# Designing a minibinder against a bacterial nucleotidyltransferase

The starting design is an 88-residue helical minibinder that sets its first two helices against a bacterial nucleotidyltransferase.

Target sequence: MESAPLTRDVAIARLAAAEPDIRALGVARLALFGSVARDEARPDSDVDVLVQFSPGQKSYGQFIALSELLESLLHRRVELVTTETLSPFLGPRILAEAQNHIVLGG

Starting design: PPPPDMTLEEQKQEIRNIYELGKNRIRLAKSGILFIKYDVKKDINNPGYTEKEKKELNKFADKVAKKLKKRLKKLEKEAKKSGQKLNQ

The predicted pose of the binder on its target:
């Protein structure tokens, strides 16, 4: 756990630098949302990450492996969410926010 | 319509795998329940499955999610008990 808040730009840079490793887990798109994306994170904030897997590459095993990789890259707990898991009520807002903070585009 | 990516039995096995991966850790049990409820449920609603197959898969997914919810409650009780030991 880091003593300073994780900034949006640092998070994006670390994840982008690991693009080949992330894509090897079947990731088509990856984006930030939540407090890190808004630069409002506290030092102990989780990092909210939206993922879309490539067709045929989604499994719970891959989801867990990706969550662990992201945590190792960011040194923070990651709350990993698929587009399918987004609430129908809040999903459009989260998707709009994530569109501004795309780390890996499809 | 194109056939689904997984046969009926392969999809059931993926659902069982979610239970096995999630049954021993609170965080993985919580995310596993959500993964069944949303990701698996979307995959089951594939026009390549017959209506009978969709019904069977939905019933199985619900059963496993319920089992994982019961397991989660047990894990949370044990974690709380450990954290509350000093309050006796």
């Amino acid at each position: 756990m880091e003593s300073a808040p994780l900034t949006r730009d640092v998070a994006i840079a670390r994840l982008a630098a690991a693009e080949p490793d992330i894509r090897a887990l079947g990731v088509a798109r990856l984006a930030l949302f939540g407090s890190v994306a808004r630069d409002e994170a506290r030092p102990d904030s989780d990092v909210d990450v939206l993922v879309q897997f490539s067709p045929g590459q989604k499994s719970y095993g891959q989801f867990i492996a990706l969550s662990e990789l992201l945590e190792s890259l960011l040194h923070r707990r990651v709350e990993l969410v698929t587009t399918e898991t987004l609430s129908p009520f809040l999903g459009p807002r989260i998707l709009a926010e994530a569109q501004n903070h795309i780390v890996l585009g499809g | 319509p194109p056939p689904p990516d997984m046969t009926l039995e392969e999809q059931k096995q993926e659902i069982r795998n979610i239970y096995e991966l999630g049954k021993n850790r609170i965080r993985l049990a919580k995310s596993g329940i959500l993964f069944i409820k949303y990701d698996v449920k979307k995959d089951i609603n594939n026009p390549g499955y017959t209506e009978k197959e969709k019904k069977e898969l939905n019933k199985f997914a619900d059963k496993v999610a319920k089992k994982l919810k019961k397991r989660l409650k047990k894990l949370e009780k044990e974690a709380k008990k450990s954290g509350q030991k000093l309050n006796q």

The binder's Ile18, Leu21, Ser31 and Phe35 gather around target Tyr60. Along the second helix, binder Arg27 forms a salt bridge with target Glu71, while binder Asp39 and Asp43 pair with target Lys58.

All structures and outcomes here are computed rather than measured, so real binding may differ. Each mutant changes the current lead, the best binder so far.

## Mutant 1

Suppose we change glutamate 14 to leucine and tyrosine 38 to arginine. Glu14 touches target Ser59 and hydrogen-bonds to the backbone of target Tyr60; Tyr38 rests against target Thr85. What happens to binding?

Result: It is predicted to weaken greatly, and no reliable complex emerges. Leucine's side chain cannot hydrogen-bond, which may contribute, but either change could be responsible.

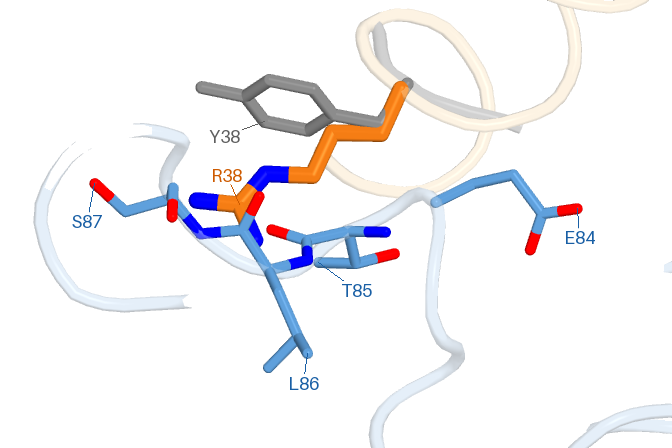
Tyrosine 38 (gray) to arginine (orange), overlaid on the earlier pose, with target Glu84, Thr85, Leu86 and Ser87 in blue. In every panel, a dashed line is a polar contact in that particular model; the text follows the consensus of the predictions, so the two can differ.

## Mutant 2

Is binding enhanced by changing aspartate 5 to glutamine and tyrosine 38 to asparagine? Asp5, in a loop, grazes target Gly56, and Tyr38 meets target Thr85.

Result: No, predicted binding is essentially unaltered, and the starting design remains the current lead. Asn38 still touches target Thr85, suggesting that this contact needs no aromatic ring. Binder Asp39 loses its packing against target Glu84 and its hydrogen bond to Thr85.

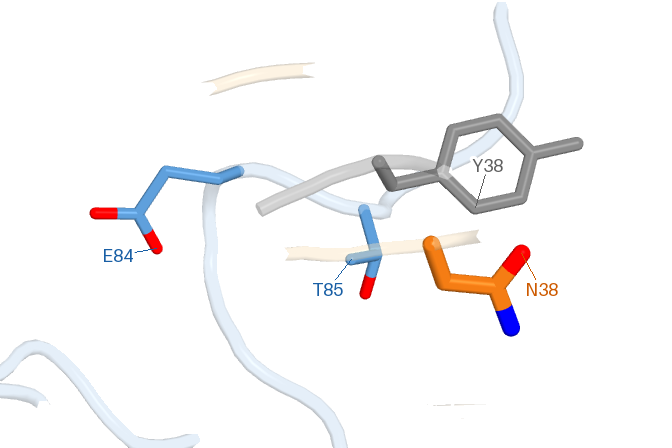
Tyrosine 38 to asparagine, beside target Glu84 and Thr85.

## Mutant 3

Binder Arg27 pairs with target Glu71 and contacts target Arg77 and Val78, while Phe35 lies against target Lys58, Ser59, Tyr60 and Phe63. Does changing arginine 27 to proline and phenylalanine 35 to asparagine damage binding?

Result: It does; predicted binding suffers badly, and the binder's placement becomes uncertain. Proline probably disturbs the second helix, and small, polar asparagine seems a poor substitute for a ring packed among aromatic residues.

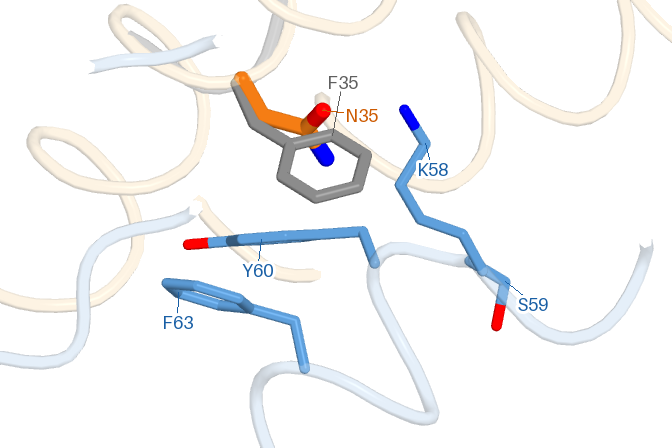
Phenylalanine 35 to asparagine, overlaid on the earlier pose near target Tyr60 and Phe63.

## Mutant 4

Claim: changing phenylalanine 35 to tyrosine and aspartate 43 to glutamine leaves binding about equal to the current lead's. Phe35 adjoins target Tyr60 and Phe63, and Asp43 pairs with target Lys58. True or false?

Result: False; the mutant is expected to bind far worse and finds no convincing fit. The added hydroxyl may be hard to accommodate, and neutral glutamine cannot keep the salt bridge.

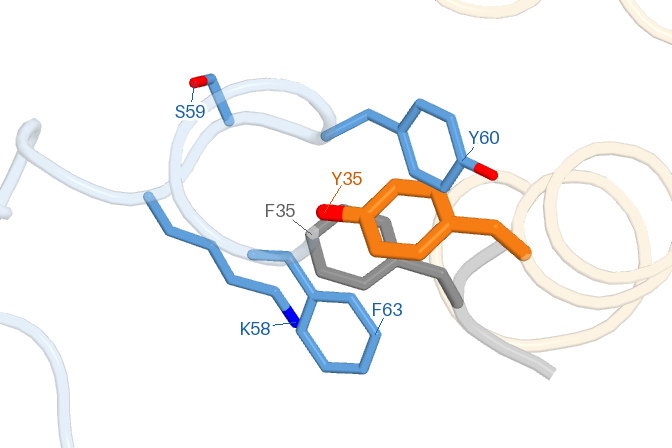
Phenylalanine 35 to tyrosine, with target Lys58, Ser59, Tyr60 and Phe63.

## Mutant 5

Suppose we change isoleucine 18 to threonine and phenylalanine 35 to isoleucine. The original residues press on target Tyr60 from different helices. What happens to binding?

Result: It likely weakens sharply, with no dependable bound arrangement. Both replacements are smaller, so the nonpolar surface around target Tyr60 may no longer fit closely.

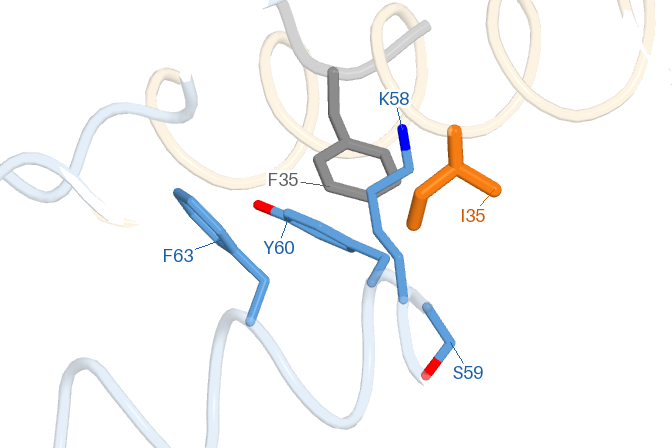
Phenylalanine 35 to isoleucine, superimposed on the earlier pose beside target Tyr60 and Phe63.

## Mutant 6

Is binding enhanced by changing arginine 27 to tryptophan and phenylalanine 35 to serine? Arg27 bridges to target Glu71, and Phe35 covers the patch around target Tyr60 and Phe63.

Result: No, predicted binding is greatly diminished, and the complex is too uncertain to read. Losing a charge pair and aromatic packing together is a plausible cause.

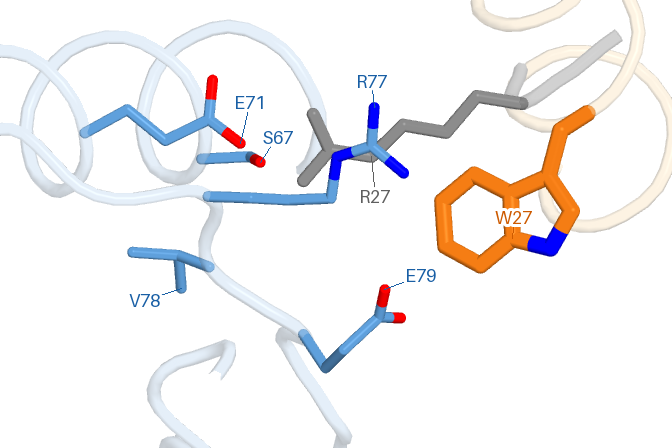
Arginine 27 to tryptophan, overlaid on the earlier pose near target Glu71, Arg77 and Val78.

## Mutant 7

Binder Leu28 touches target Ile64 and hydrogen-bonds through its own backbone to target Tyr60. Asn45, in a binder loop, has no lasting target contact. Does changing leucine 28 to histidine and asparagine 45 to aspartate damage binding?

Result: It doesn't; predicted binding improves, and this mutant becomes the current lead. His28 keeps both contacts, and binder Arg27 gains a hydrogen bond to target Ser67. That bond may help, though neither change can be credited alone.

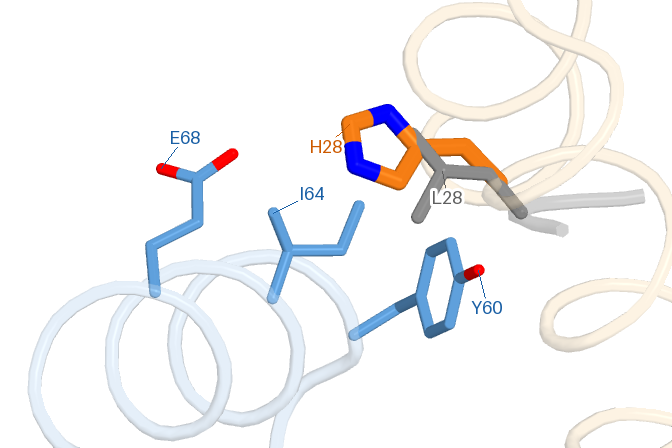
Leucine 28 to histidine, with target Tyr60, Ile64 and Glu68.

## Mutant 8

Claim: changing methionine 6 to tyrosine and tyrosine 38 to methionine leaves binding about the same. Met6 has no regular partner on the target, while Tyr38 touches target Thr85. True or false?

Result: False; modelled binding is far worse, and the binder cannot be placed reliably. Mutant 2 tolerates losing the Tyr38 ring, so the trouble may lie with methionine specifically or with Tyr6.

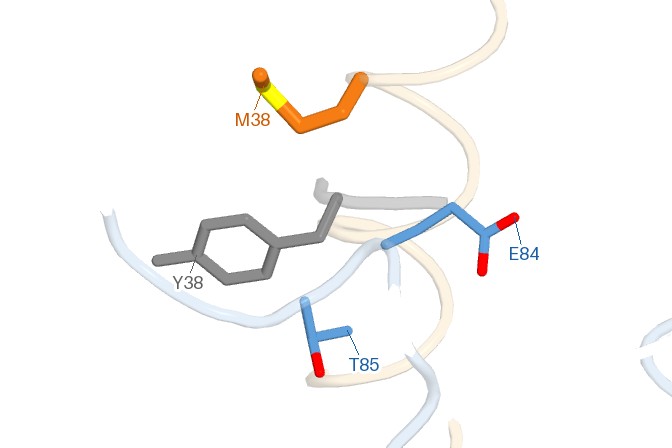
Tyrosine 38 to methionine, overlaid on the earlier pose beside target Glu84 and Thr85.

## Mutant 9

Suppose we change methionine 6 to arginine in the opening loop and lysine 52 to glutamate in the third helix. Neither original residue consistently touches the target. What happens to binding?

Result: It is predicted to improve, and both changes join the current lead. Arg6 hydrogen-bonds to the backbone of target Lys58, while Glu52 stays out of the interface. Arginine's long, hydrogen-donating side chain may tether the loop, although Glu52 could contribute indirectly.

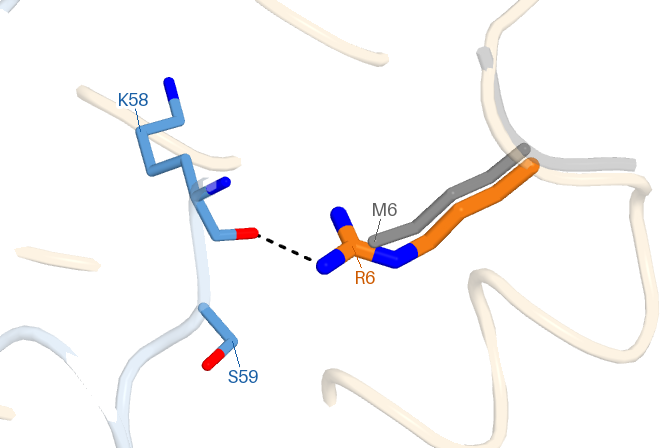
Methionine 6 to arginine, beside target Lys58 and Ser59.

## Mutant 10

Is binding enhanced by changing lysine 42 to histidine and glutamate 76 to isoleucine? Lys42 leans on target Glu84; Glu76, in the binder's third helix, makes no persistent contact.

Result: No, computed binding is essentially unaltered, and neither change is kept. His42 still touches target Glu84 and hydrogen-bonds to its backbone. Binder Asp39 gains contact with target Thr85, but binder Arg27 loses its bond to the backbone of target Val78. These shifts may cancel.

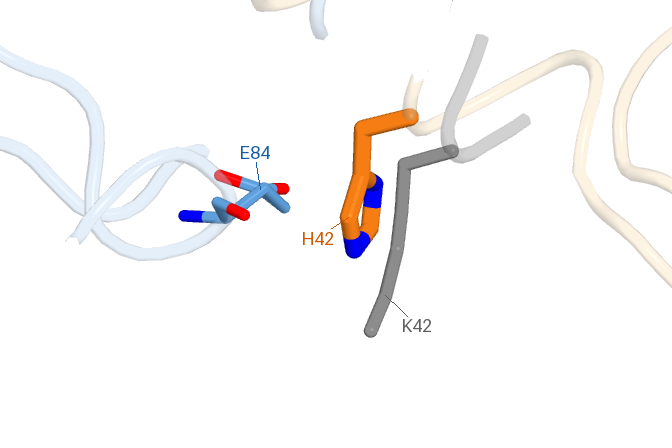
Lysine 42 to histidine, next to target Glu84.

## Mutant 11

Binder Lys42 touches target Glu84, while Lys69 sits in the third helix without a stable target contact. Does changing lysine 42 to aspartate and lysine 69 to glutamate damage binding?

Result: It doesn't; predicted binding improves, and both changes enter the current lead. Asp42 rests against target Glu84 despite their shared negative charge, and Glu69 finds no partner on the target. The contacts do not explain this gain.

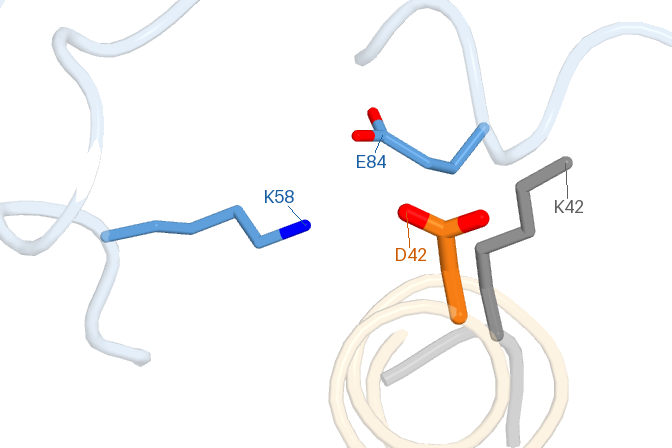
Lysine 42 to aspartate, with target Lys58 and Glu84.

## Mutant 12

Claim: changing phenylalanine 35 to methionine and aspartate 39 to leucine makes little difference to binding. Phe35 meets target Tyr60 and Phe63; Asp39 pairs with target Lys58 and hydrogen-bonds to target Thr82. True or false?

Result: False; predicted binding is much worse, with no trustworthy placement. Leucine cannot make aspartate's polar interactions, and flexible methionine may not substitute for a flat ring.

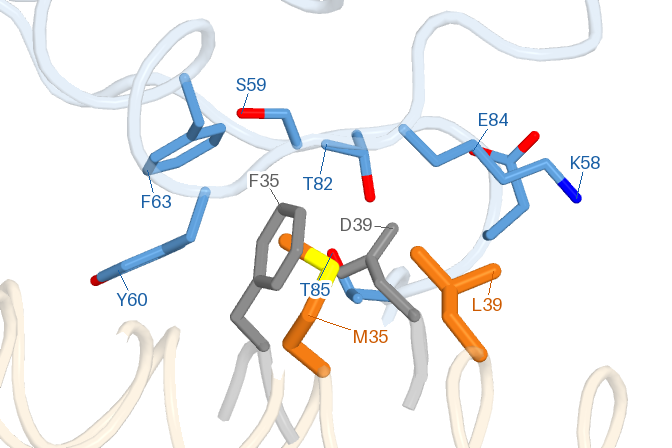
Aspartate 39 to leucine and phenylalanine 35 to methionine, near target Lys58, Tyr60, Phe63 and Thr82.

## Mutant 13

Suppose we change isoleucine 18 to phenylalanine and leucine 21 to isoleucine. Both original residues reach from the first helix to target Tyr60. What happens to binding?

Result: It is expected to weaken severely, and no clear binding mode appears. Both replacements remain hydrophobic, which suggests that size and branching matter around target Tyr60.

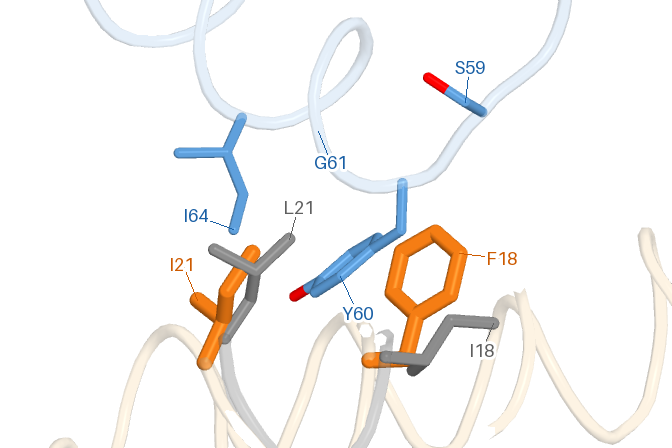
Leucine 21 to isoleucine and isoleucine 18 to phenylalanine, overlaid on the earlier pose near target Tyr60 and Ile64.

## Mutant 14

Is binding enhanced by changing aspartate 5 to glutamate and glutamate 14 to glutamine? In the current lead, Asp5 and Glu14 hydrogen-bond to the target backbone at Gly56 and Tyr60, respectively.

Result: No, predicted binding is diminished. Both hydrogen bonds disappear: Glu5 only brushes target Gly56, and Gln14 scarcely reaches target Ser59. These bonds may depend on side-chain length at position 5 and charge at position 14.

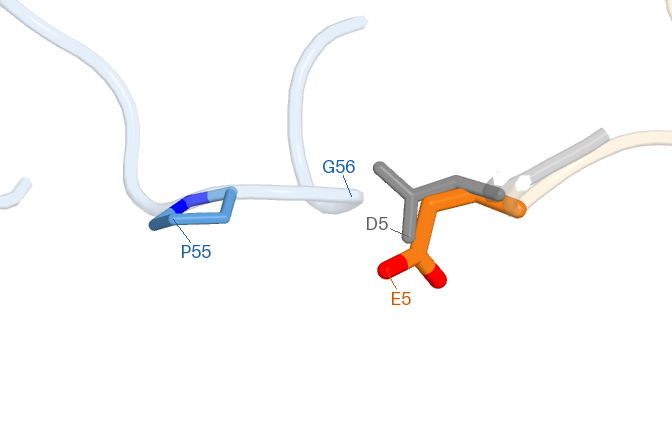
Aspartate 5 to glutamate, beside target Pro55 and Gly56.

## Mutant 15

Binder Asp5 bonds to the backbone of target Gly56, while Ala65, in the third helix, lies outside the interface. Does changing aspartate 5 to glutamate and alanine 65 to leucine damage binding?

Result: It does; modelled binding suffers heavily, leaving no well-defined complex. Mutant 14 also carries Glu5 and loses less, so the bulkier Leu65 may add harm, perhaps by disturbing the binder's fold.

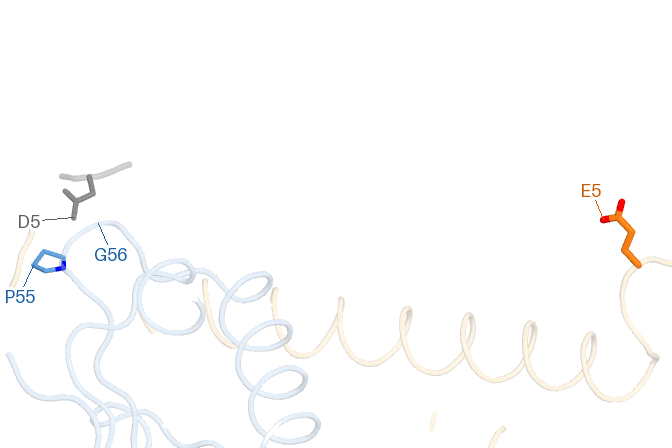
Aspartate 5 to glutamate, superimposed on the earlier pose near target Pro55 and Gly56.

## Mutant 16

Claim: changing aspartate 43 to tryptophan and glutamine 88 to tryptophan leaves binding about equal. Asp43 pairs with target Lys58, and the binder's terminal Gln88 grazes target Arg77. True or false?

Result: False; the mutant is predicted to bind far worse. Trp43 lies against target Lys58 and Ser59, and Trp88 makes no lasting contact. Binder Asp5 releases target Gly56, and binder Ser31 loses its packing against target Tyr60. The new ring apparently cannot make up for these losses and the missing salt bridge.

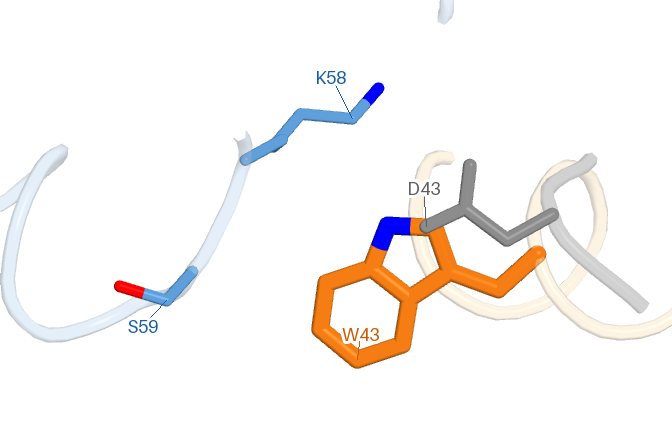
Aspartate 43 to tryptophan, with target Lys58 and Ser59.

## Mutant 17

Suppose we change glutamate 14 to alanine and leucine 34 to phenylalanine. Glu14 contacts target Ser59 and the backbone of target Tyr60; Leu34 only skims target Thr85. What happens to binding?

Result: It probably weakens greatly, as the model finds no secure fit. Alanine removes the hydrogen-bonding group, a likely cost given mutants 1 and 14, though Phe34 could also crowd its surroundings.

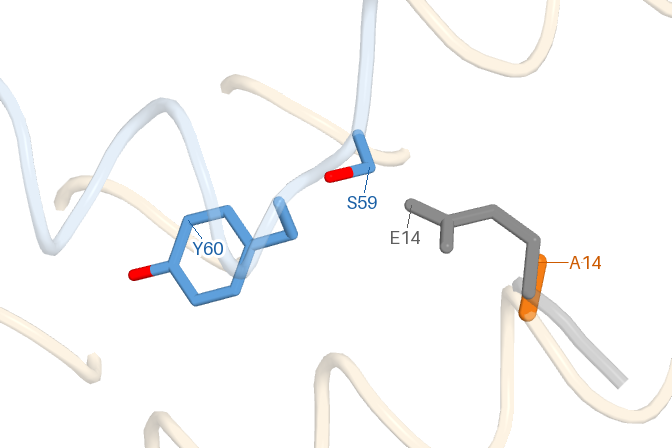
Glutamate 14 to alanine, beside target Ser59 and Tyr60.

## Mutant 18

Is binding enhanced by changing arginine 27 to tryptophan and aspartate 39 to serine? Arg27 makes polar links to target Ser67, Glu71 and Val78, and Asp39 to target Lys58 and Thr82.

Result: No, predicted binding is sharply diminished. Trp27 merely brushes target Arg77, while Ser39 offers target Lys58 a hydrogen bond in place of a salt bridge. Losing charge pairs at two separate points probably loosens the second helix's hold.

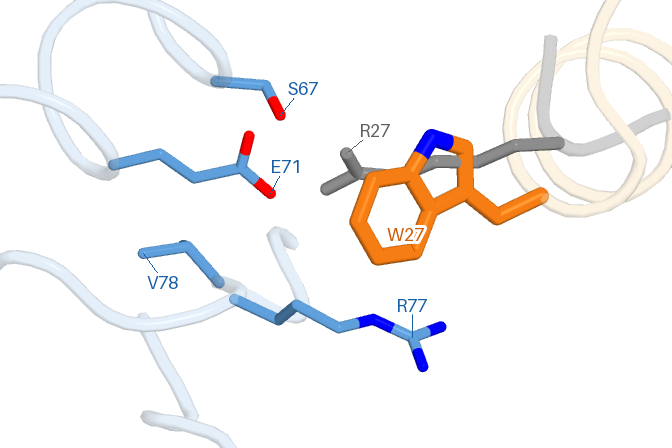
Arginine 27 to tryptophan, with target Ser67, Glu71, Arg77 and Val78.

## The final design and what the target wants

Mutant 11 is the best overall, with predicted binding far better than the start's and a confidently modelled interface. It carries Arg6, His28, Asp42, Asp45, Glu52 and Glu69.

Final design: PPPPDRTLEEQKQEIRNIYELGKNRIRHAKSGILFIKYDVKDDIDNPGYTEEEKKELNKFADKVAKKLEKRLKKLEKEAKKSGQKLNQ

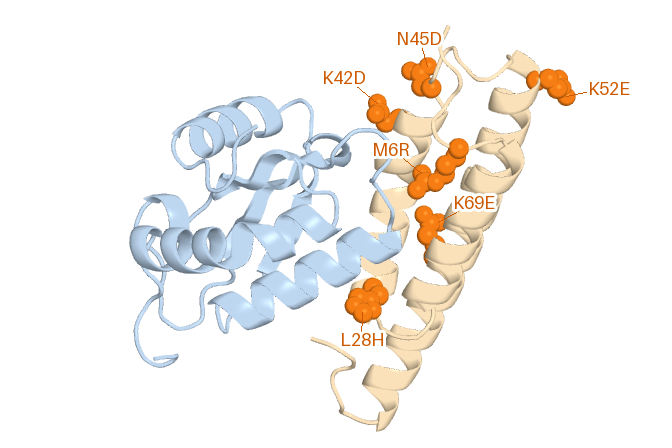
The whole final complex, with the target pale blue, the binder pale orange and side chains that differ from the start as orange spheres.

The predictions favor a closely fitted hydrophobic surface around target Tyr60, built from binder Ile18, Leu21 and Phe35, with hydrogen bonds from Ser31 and the binder backbone at positions 28 and 32. Every mutant replacing Phe35 fares far worse, although each also carries a second change.

Around this core, they favor specific polar partners: aspartates at binder positions 39 and 43 for target Lys58, and arginine at 27 for target Ser67, Glu71 and Val78. Binder Asp5, Arg6 and Glu14 add hydrogen bonds to the target backbone at Gly56, Lys58 and Tyr60.

Binder positions 28 and 42 allow more freedom, and 38 tolerates asparagine. Each improving mutant also adds an acidic residue outside the interface, though that effect is never isolated.

The predictions argue against reshaping the core, even with similar side chains, giving up Glu14, or trading the salt bridges for neutral or bulky residues.